Researcher: The binder is a nanobody, and the surface it covers on its target, a nuclear transport factor 2 family protein from Gammaproteobacteria, is mainly a helical stretch with strands and loops beside it. Both chains are numbered sequentially.
Target sequence: MKKFSVLAAATVLLFAVTAYAQQPTWDKTQMEVWSLVEQSWVDDVAENGKWPAAYVHDNYSAWGDDTAAPRGKDSAISWSRFADENGNTLKYELAPEAIAVANDTAVVHYNVSMVTENHEGKRSSSVGRITEVLIRDGRGWKWLGGVSYEPKLNK
Starting nanobody sequence: QVQLVESGGGLVQAGGSLRLSCAASGITDGLGLMGWYRQAPGKERELVAGISRFGTATYYADSVKGRFTISRDNAKNTVYLQMNSLKPEDTAVYYCAADNVFDLDDTYWGQGTQVTVSS

Structure prediction before any mutation:
Amino acid sequence: MKKFSVLAAATVLLFAVTAYAQQPTWDKTQMEVWSLVEQSWVDDVAENGKWPAAYVHDNYSAWGDDTAAPRGKDSAISWSRFADENGNTLKYELAPEAIAVANDTAVVHYNVSMVTENHEGKRSSSVGRITEVLIRDGRGWKWLGGVSYEPKLNK
Amino acid sequence: QVQLVESGGGLVQAGGSLRLSCAASGITDGLGLMGWYRQAPGKERELVAGISRFGTATYYADSVKGRFTISRDNAKNTVYLQMNSLKPEDTAVYYCAADNVFDLDDTYWGQGTQVTVSS
Repeated sequence: MKKFSVLAAATVLLFAVTAYAQQPTWDKTQMEVWSLVEQSWVDDVAENGKWPAAYVHDNYSAWGDDTAAPRGKDSAISWSRFADENGNTLKYELAPEAIAVANDTAVVHYNVSMVTENHEGKRSSSVGRITEVLIRDGRGWKWLGGVSYEPKLNK
Repeated sequence: QVQLVESGGGLVQAGGSLRLSCAASGITDGLGLMGWYRQAPGKERELVAGISRFGTATYYADSVKGRFTISRDNAKNTVYLQMNSLKPEDTAVYYCAADNVFDLDDTYWGQGTQVTVSS
């Protein structure tokens, strides 16, 4: 499964550049979590097989607005393989908003803008609002879940 | 393996500026958070500044906010620390560090570069 998938194949008129919030002042733990989020996008866009399998906890549960029900780890791995065969991400930008850390749990909020190309060569632009939950698992962080959707900024 | 090599240290008068560089080489895949630590004689090593993989987030210790700026050039695998308005209290050995995003106990360190700020 791609880090973010858009349901609509409709042309999205993106006049808004993703507005970056004032860059947050974070502590080391928040910086570690954010660096892992950034690396997950590198791997997903590279289609190198690492996202989601190497990143998610066994109890992973995530729910994008592109599915009727949440996806667990095995489902997410299967959909990632399918998505890699049916399109590519040409570019993306991440805008971090907030990271809340309590004990072994982190909740990450960020925006993304991206340009994708499907198997027929058709390009689409999209924006996403993403919340992800990570948990310490041994010496690193793993995704426990999250939600993603395309915000309706001009409604 | 990852090798980190610092440069740009030296002797400078109070109020002056220096720019430190840290070049990473070797297997740099998975290096996300990079930063600078410093250690003055008789003191513990402290985190001075950090920068995320894409440079979208930074950290600064309170003692250097507004005077130091961290930046990153991923094409050159190099992190910079611009140090302005230097004070004698900034005198220390400055170490470049890089964290493995998958193993937070696996930190790579440079050899350090001396910064001396005279009154």
What does that surface offer a binder?

Modeller: It offers mixed chemistry. The target's helical stretch runs from K28 to V42, with charged K28, E32 and E38 among greasier M31, W34 and L36. Beside it lie W26, Y92, L94 and P96, and further along is a basic patch with R136 and R139. In the starting design, CDR2 covers E38 and its greasy neighbours, CDR1 reaches M31 and S35, and CDR3 spans E32, L36 and R139. Structures and outcomes alike are computed: everything said here is a plausible model prediction that no experiment has checked.

Researcher: The first trial is L104M, in CDR3. In the starting design, L104 packs against the target's E32 and G140 and shares a backbone-to-backbone hydrogen bond with R139. Does this replacement strengthen how the binder holds onto the target?

Modeller: No, binding is predicted to get much weaker, so the starting design remains the parent sequence. M104 keeps the hydrogen bond to R139 and the contact with E32, but trades G140 for W141. Those contacts don't account for so large a drop; perhaps methionine's more flexible chain suits the spot less well.

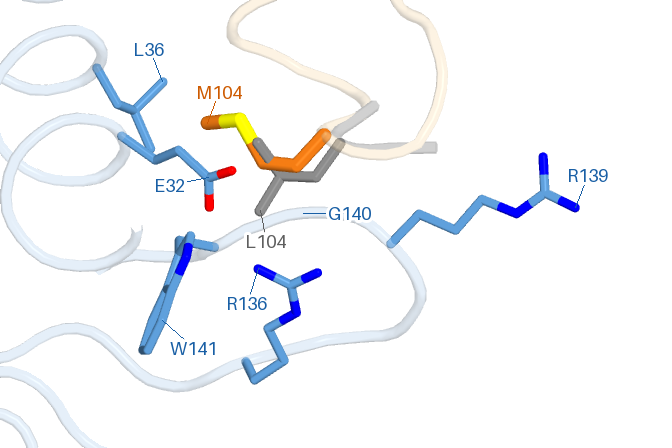
L104M in close-up, with the old side chain gray, the new one orange and target residues, including E32, R139, G140 and W141, blue. Throughout, dashed lines are the polar contacts of just the one model drawn; the text follows the consensus of the predictions, so the two can differ.

Researcher: Next is a CDR1 pair, G30S with L31I. G30 only grazes the target's Q39, and L31 has no lasting contact. Should I prioritize this pair when choosing which binders to make?

Modeller: There is no particular reason to; predicted binding is about unchanged, and the parent sequence stays. S30 loses the glancing touch on Q39 and I31 picks one up. Nearby, D29 gains a backbone hydrogen bond to Q39, while R53 loses its packing on V42 and L104 its packing on G140. Both positions probably sit too far out at the edge to matter much.

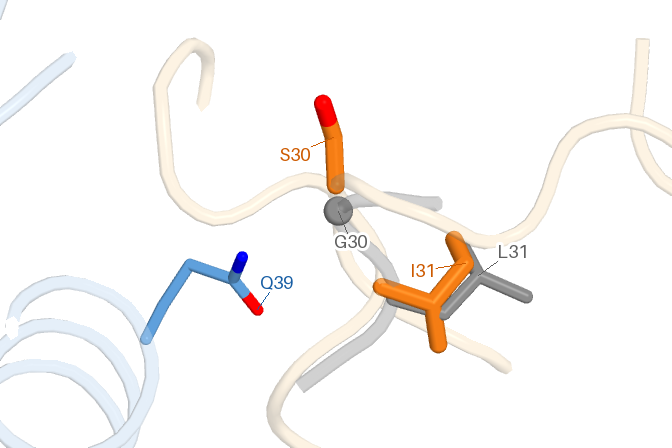
G30S and L31I in close-up, beside target residue Q39.

Researcher: D105E is next, in CDR3. D105 packs against the target's R139 and forms a salt bridge with it. Would the variant bind less well than the parent sequence?

Modeller: No, about as well, by prediction, so the parent sequence is kept. E105 still packs on R139 and keeps the salt bridge. The likely reason is that both side chains carry the same negative charge.

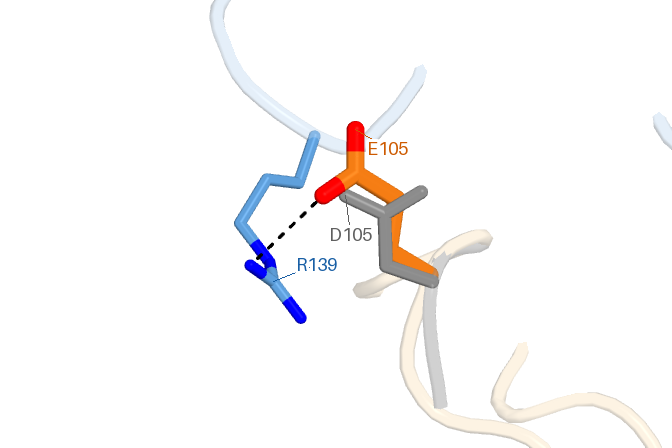
D105E in close-up, facing target residue R139.

Researcher: Now L33F in CDR1 with R53K in CDR2. L33 packs on the target's M31 and makes a backbone hydrogen bond to S35. R53 packs on E38, Q39 and V42, with a backbone hydrogen bond to E38 and another bond to Q39. Would the pair make the binder better?

Modeller: Probably, yes: predicted binding improves, and the double variant becomes the parent sequence. F33 keeps both of L33's contacts. K53 gains a backbone hydrogen bond to S35 but gives up V42. Elsewhere, D99 forms a salt bridge with K28, while Y37 loses its hydrogen bond to that lysine. The new salt bridge may help, but the trial can't say which replacement deserves the credit.

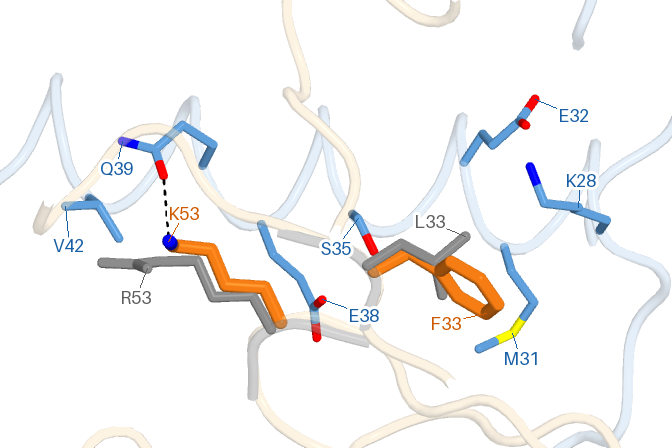
L33F and R53K in close-up, with target residues M31, S35, E38 and Q39 among those drawn.

Researcher: Then G32T in CDR1 with T58V in CDR2. G32 merely brushes the target's S35, while T58 shares backbone-to-backbone hydrogen bonds with P24 and W26. Is this pair likely to hurt the interaction?

Modeller: Yes, the model expects it to hurt badly, so the parent sequence stands. Locally the contacts look fuller: T32 packs on S35 and Q39, and V58 packs on Q23 while keeping its backbone bonds. The losses are elsewhere: K53's backbone bond to S35, F102's packing on L36 and D105's salt bridge with R139. A bulkier side chain in place of glycine may disturb the fit, but the two replacements aren't separated.

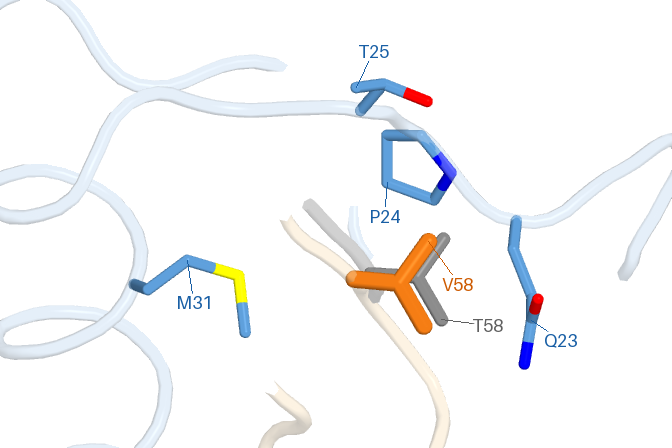
T58V in close-up, near target residues Q23, P24, T25 and M31.

Researcher: A57L, also in CDR2, comes next. A57 packs on the target's W26 and M31. Would this replacement leave the binder holding the target any differently from the parent sequence?

Modeller: Yes, more strongly, according to the prediction, and A57L joins the parent sequence. L57 keeps W26 and M31 and adds W34 and P96. Some hydrogen bonds disappear nearby, including S52's to E38, yet the result still improves. A larger greasy side chain probably suits this largely greasy pocket.

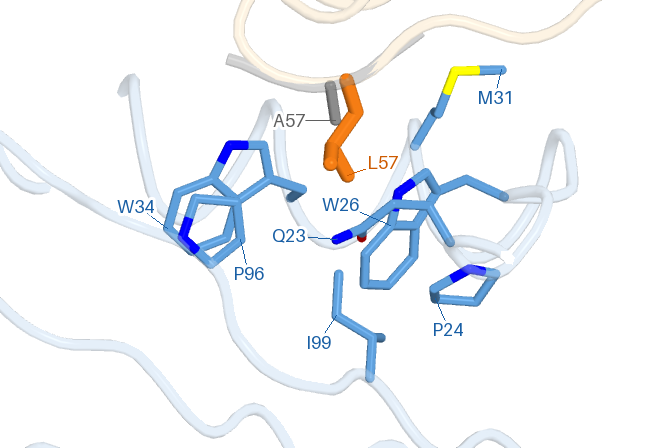
A57L in close-up, among target residues W26, M31, W34 and P96.

Researcher: The next trial joins S52G in CDR2 with D99Q in CDR3. S52 lightly touches the target's M31, W34, S35 and E38. D99 forms a salt bridge with K28, though it also sits near the like-charged E32. Does the pair strengthen binding?

Modeller: No, binding is predicted to weaken, and the parent sequence is unchanged. G52 keeps most of its light touches, losing W34. Q99 packs on E32 and hydrogen-bonds to it, but the salt bridge with K28 is gone. Losing that charge pairing is a plausible cause, though S52G may contribute.

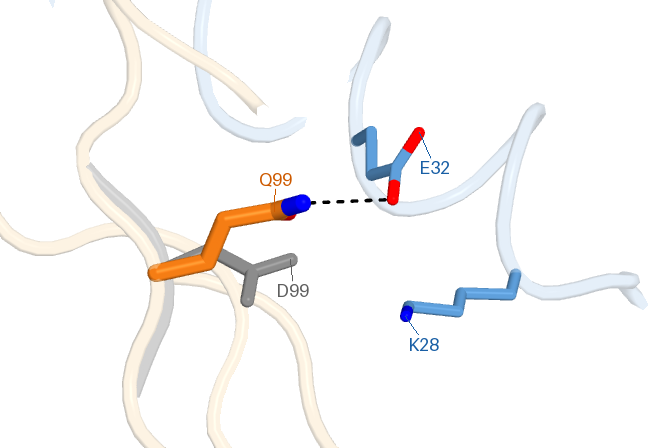
D99Q in close-up, between target residues K28 and E32.

Researcher: F54D and F102G come together next. In CDR2, F54 packs on the target's E38, V42 and Y92 and makes a backbone hydrogen bond to E38. In CDR3, F102 packs on L36 and Y55. Should I prioritize this pair?

Modeller: No, deprioritize it; predicted binding falls sharply, and the parent sequence holds its place. The model can't place either new residue reliably, so there are no new contacts to read. Two aromatic side chains are lost, and D54 would bring a negative charge towards E38. Either change could be doing the damage.

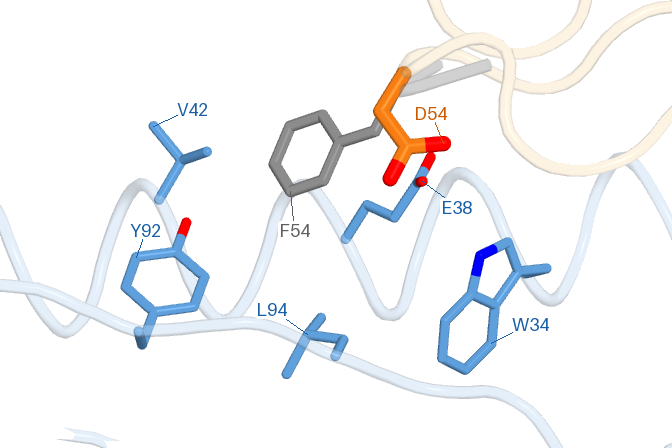
F54D in close-up, near target residues E38, V42 and Y92.

Researcher: K53P is next, in CDR2. K53 packs on the target's S35, E38 and Q39, makes backbone hydrogen bonds to S35 and E38, and bonds to Q39 as well. Would the variant bind less well than the parent sequence?

Modeller: Yes, less well, by prediction, so K53 stays in the parent sequence. P53 still packs on S35 and E38, but all of K53's hydrogen bonds and its contact with Q39 are lost. D99 also loses its salt bridge with K28. Proline probably fails here because it has neither lysine's positive charge nor its hydrogen-bonding ability.

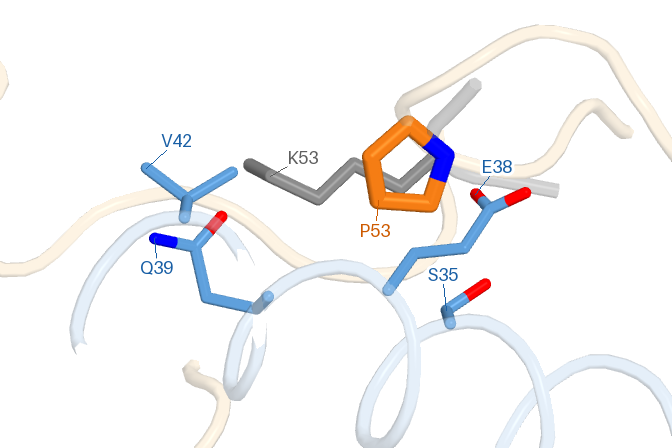
K53P in close-up, over target residues S35, E38 and Q39.

Researcher: Back to CDR3 for D99E. D99 has the salt bridge with the target's K28 and the uncomfortable closeness to E32. Would D99E make the binder better?

Modeller: Probably, yes; predicted binding improves, and E99 enters the parent sequence. The salt bridge with K28 remains, and E99 now packs on E32 too, although the like charges are still close. The longer side chain likely gains contact without giving up the charge that K28 favours.

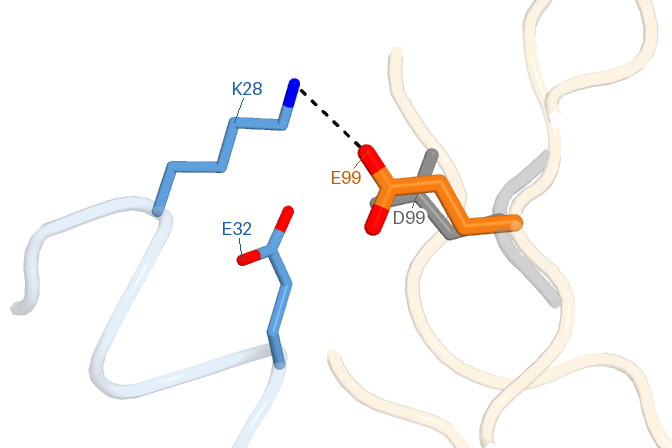
D99E in close-up, between target residues K28 and E32.

Researcher: Another CDR2 pair follows, I51P with L57K. I51 just grazes the target's M31, while L57 packs on W26, M31, W34 and P96. Is the pair likely to hurt the interaction?

Modeller: Yes, severely, the model suggests, and the parent sequence remains as it is. Neither new residue can be placed with confidence. A charged lysine is probably a poor match for the greasy pocket that L57 fills, but I51P could be just as much to blame.

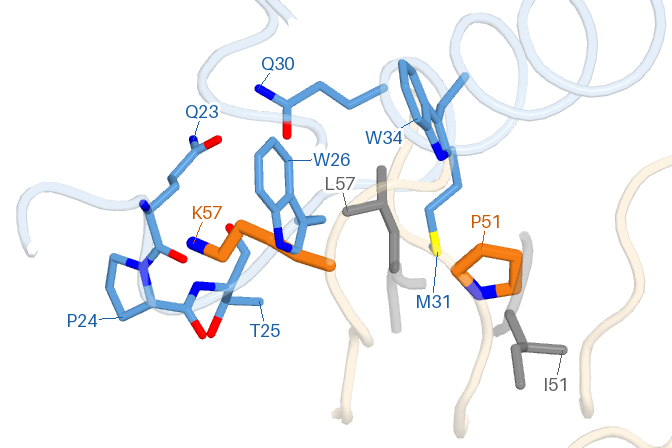
I51P and L57K laid onto the earlier design's position, near target residues W26, M31 and W34.

Researcher: Now E99M. E99 holds the salt bridge with the target's K28 and packs on E32. Would this replacement leave the binder holding the target any differently from the parent sequence?

Modeller: Yes, far more weakly, by prediction, so E99 is kept. M99 still packs on E32 but has no salt bridge with K28. Y37 loses its hydrogen bond to K28 as well, and gains elsewhere, such as S52's bond to E38, don't make up for it. As this is a single replacement, it points to the missing negative charge as the likely problem.

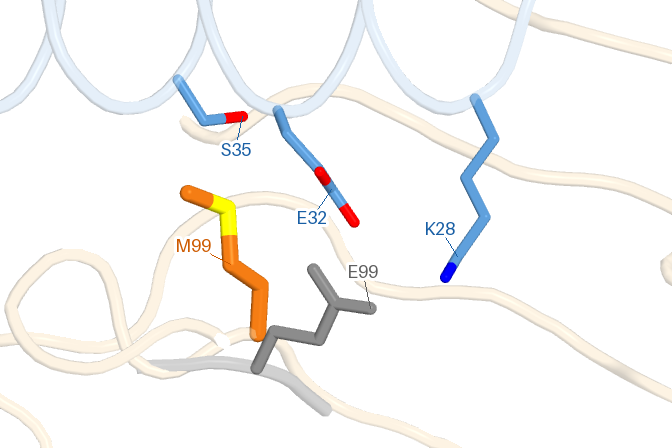
E99M in close-up, beside target residues K28, E32 and S35.

Researcher: L104Q returns to the CDR3 position from the first trial. L104 now packs on the target's E32 and keeps its backbone-to-backbone bond with R139. Does the replacement strengthen binding?

Modeller: No, it is predicted to weaken it, and L104 stays in the parent sequence. Q104 keeps both contacts and even adds a hydrogen bond to R136, so the contacts don't explain the loss. The cost may lie in putting a polar side chain where a greasy one sat.

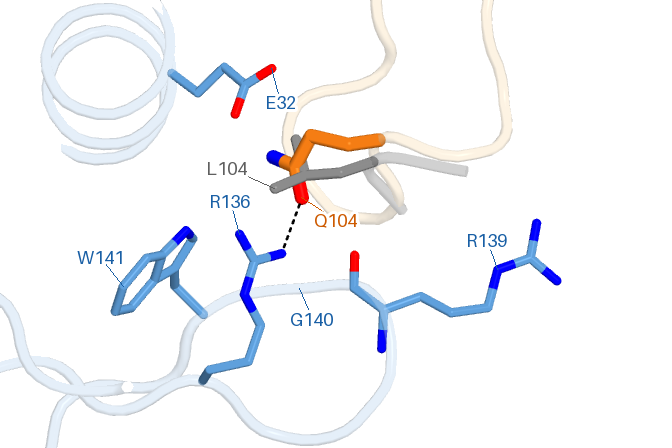
L104Q in close-up, near target residues E32, R136 and R139.

Researcher: F102V and D103E are tried together, both in CDR3. F102 packs on the target's L36 and Y55; D103 packs on R139 and forms a salt bridge with it. Should I prioritize this pair?

Modeller: No, deprioritize it; binding is predicted to fall, and the parent sequence is retained. E103 keeps its contacts with R139, and D106 gains a salt bridge there. V102, however, only brushes L36, R139 and G140, and F33 loses its backbone bond to S35. The smaller, non-aromatic valine is the likelier weak point, though the pair isn't separated.

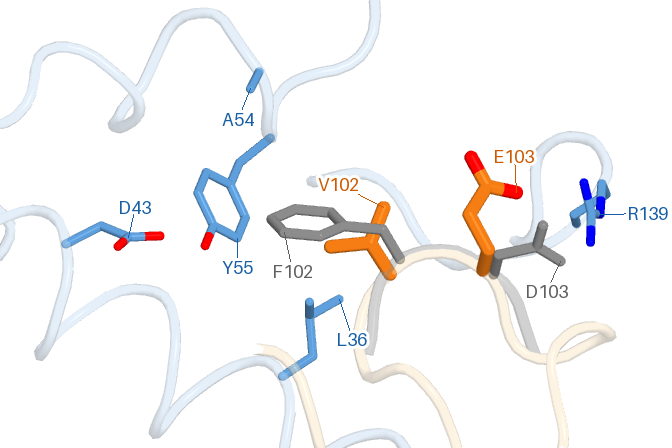
F102V and D103E in close-up, with target residues L36, Y55 and R139 among those drawn.

Researcher: Next, F54L with Y59G in CDR2. F54 packs on the target's E38, V42 and Y92 and has its backbone bond to E38; Y59 packs on M31. Would the variant bind less well than the parent sequence?

Modeller: No, it is predicted to bind better, and the pair is carried forward. L54 keeps the backbone bond, E38 and V42, but loses Y92. G59 only skims T25, W26 and M31. Hydrogen bonds appear nearby, from S52 to E38 and from Y60's backbone to T25. These may offset the lost packing, but neither replacement can be credited alone.

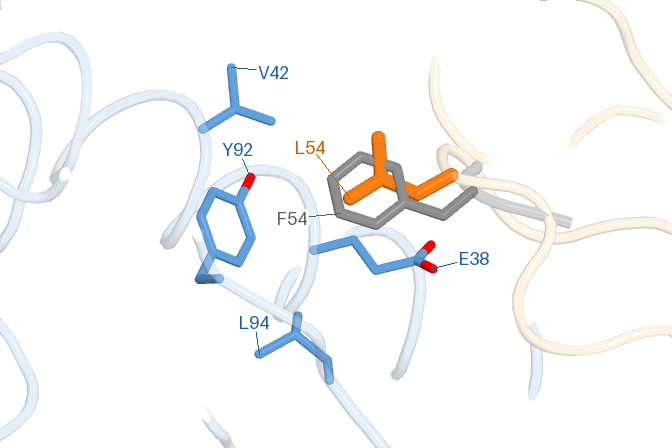
F54L in close-up, near target residues E38, V42 and Y92.

Researcher: Which sequence is the overall best?

Modeller: The one from this last trial, predicted to bind far better than the starting design. It carries L33F, R53K, F54L, A57L, Y59G and D99E.
Best sequence: QVQLVESGGGLVQAGGSLRLSCAASGITDGLGFMGWYRQAPGKERELVAGISKLGTLTGYADSVKGRFTISRDNAKNTVYLQMNSLKPEDTAVYYCAAENVFDLDDTYWGQGTQVTVSS

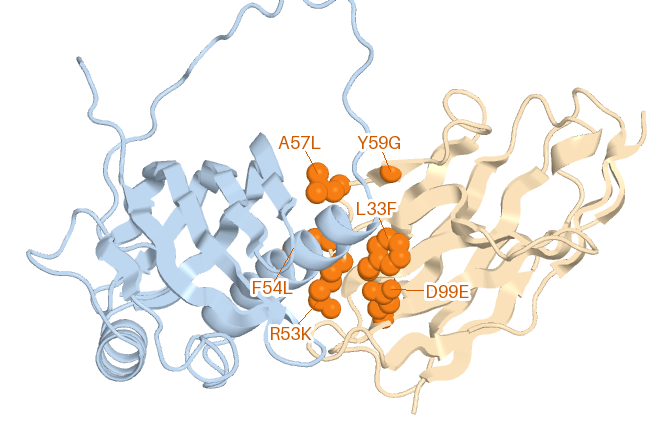
The whole final complex, with the target pale blue, the binder pale orange and the side chains that differ from the start shown as orange spheres.

Researcher: What does this target want from a binder?

Modeller: The predictions favor an acidic side chain at position 99, facing the target's K28. Glutamate does better than aspartate, methionine is much worse, and glutamine also loses out, though alongside S52G. Near R139, D103 and D105 supply negative charge; glutamate serves equally well at 105, while D103E is tested only with F102V.

At 57, a large greasy side chain suits the pocket of W26, W34 and P96: leucine beats alanine, and lysine fails in a pair. At 54, phenylalanine and leucine both look workable, while aspartate appears only in a failed pair. Keep phenylalanine at 102, against L36 and Y55; valine and glycine both fare worse, each in company. Keep leucine at 104, where methionine and glutamine each fail alone.

At 53, lysine works well near E38 and proline doesn't. Phenylalanine at 33 arrives together with that lysine, so its own share is unknown, as is that of glycine at 59. Avoid G32T with T58V, and expect little from G30S with L31I. Above all, the predictions warn against removing the charge that faces K28, or placing charge in the greasy pocket.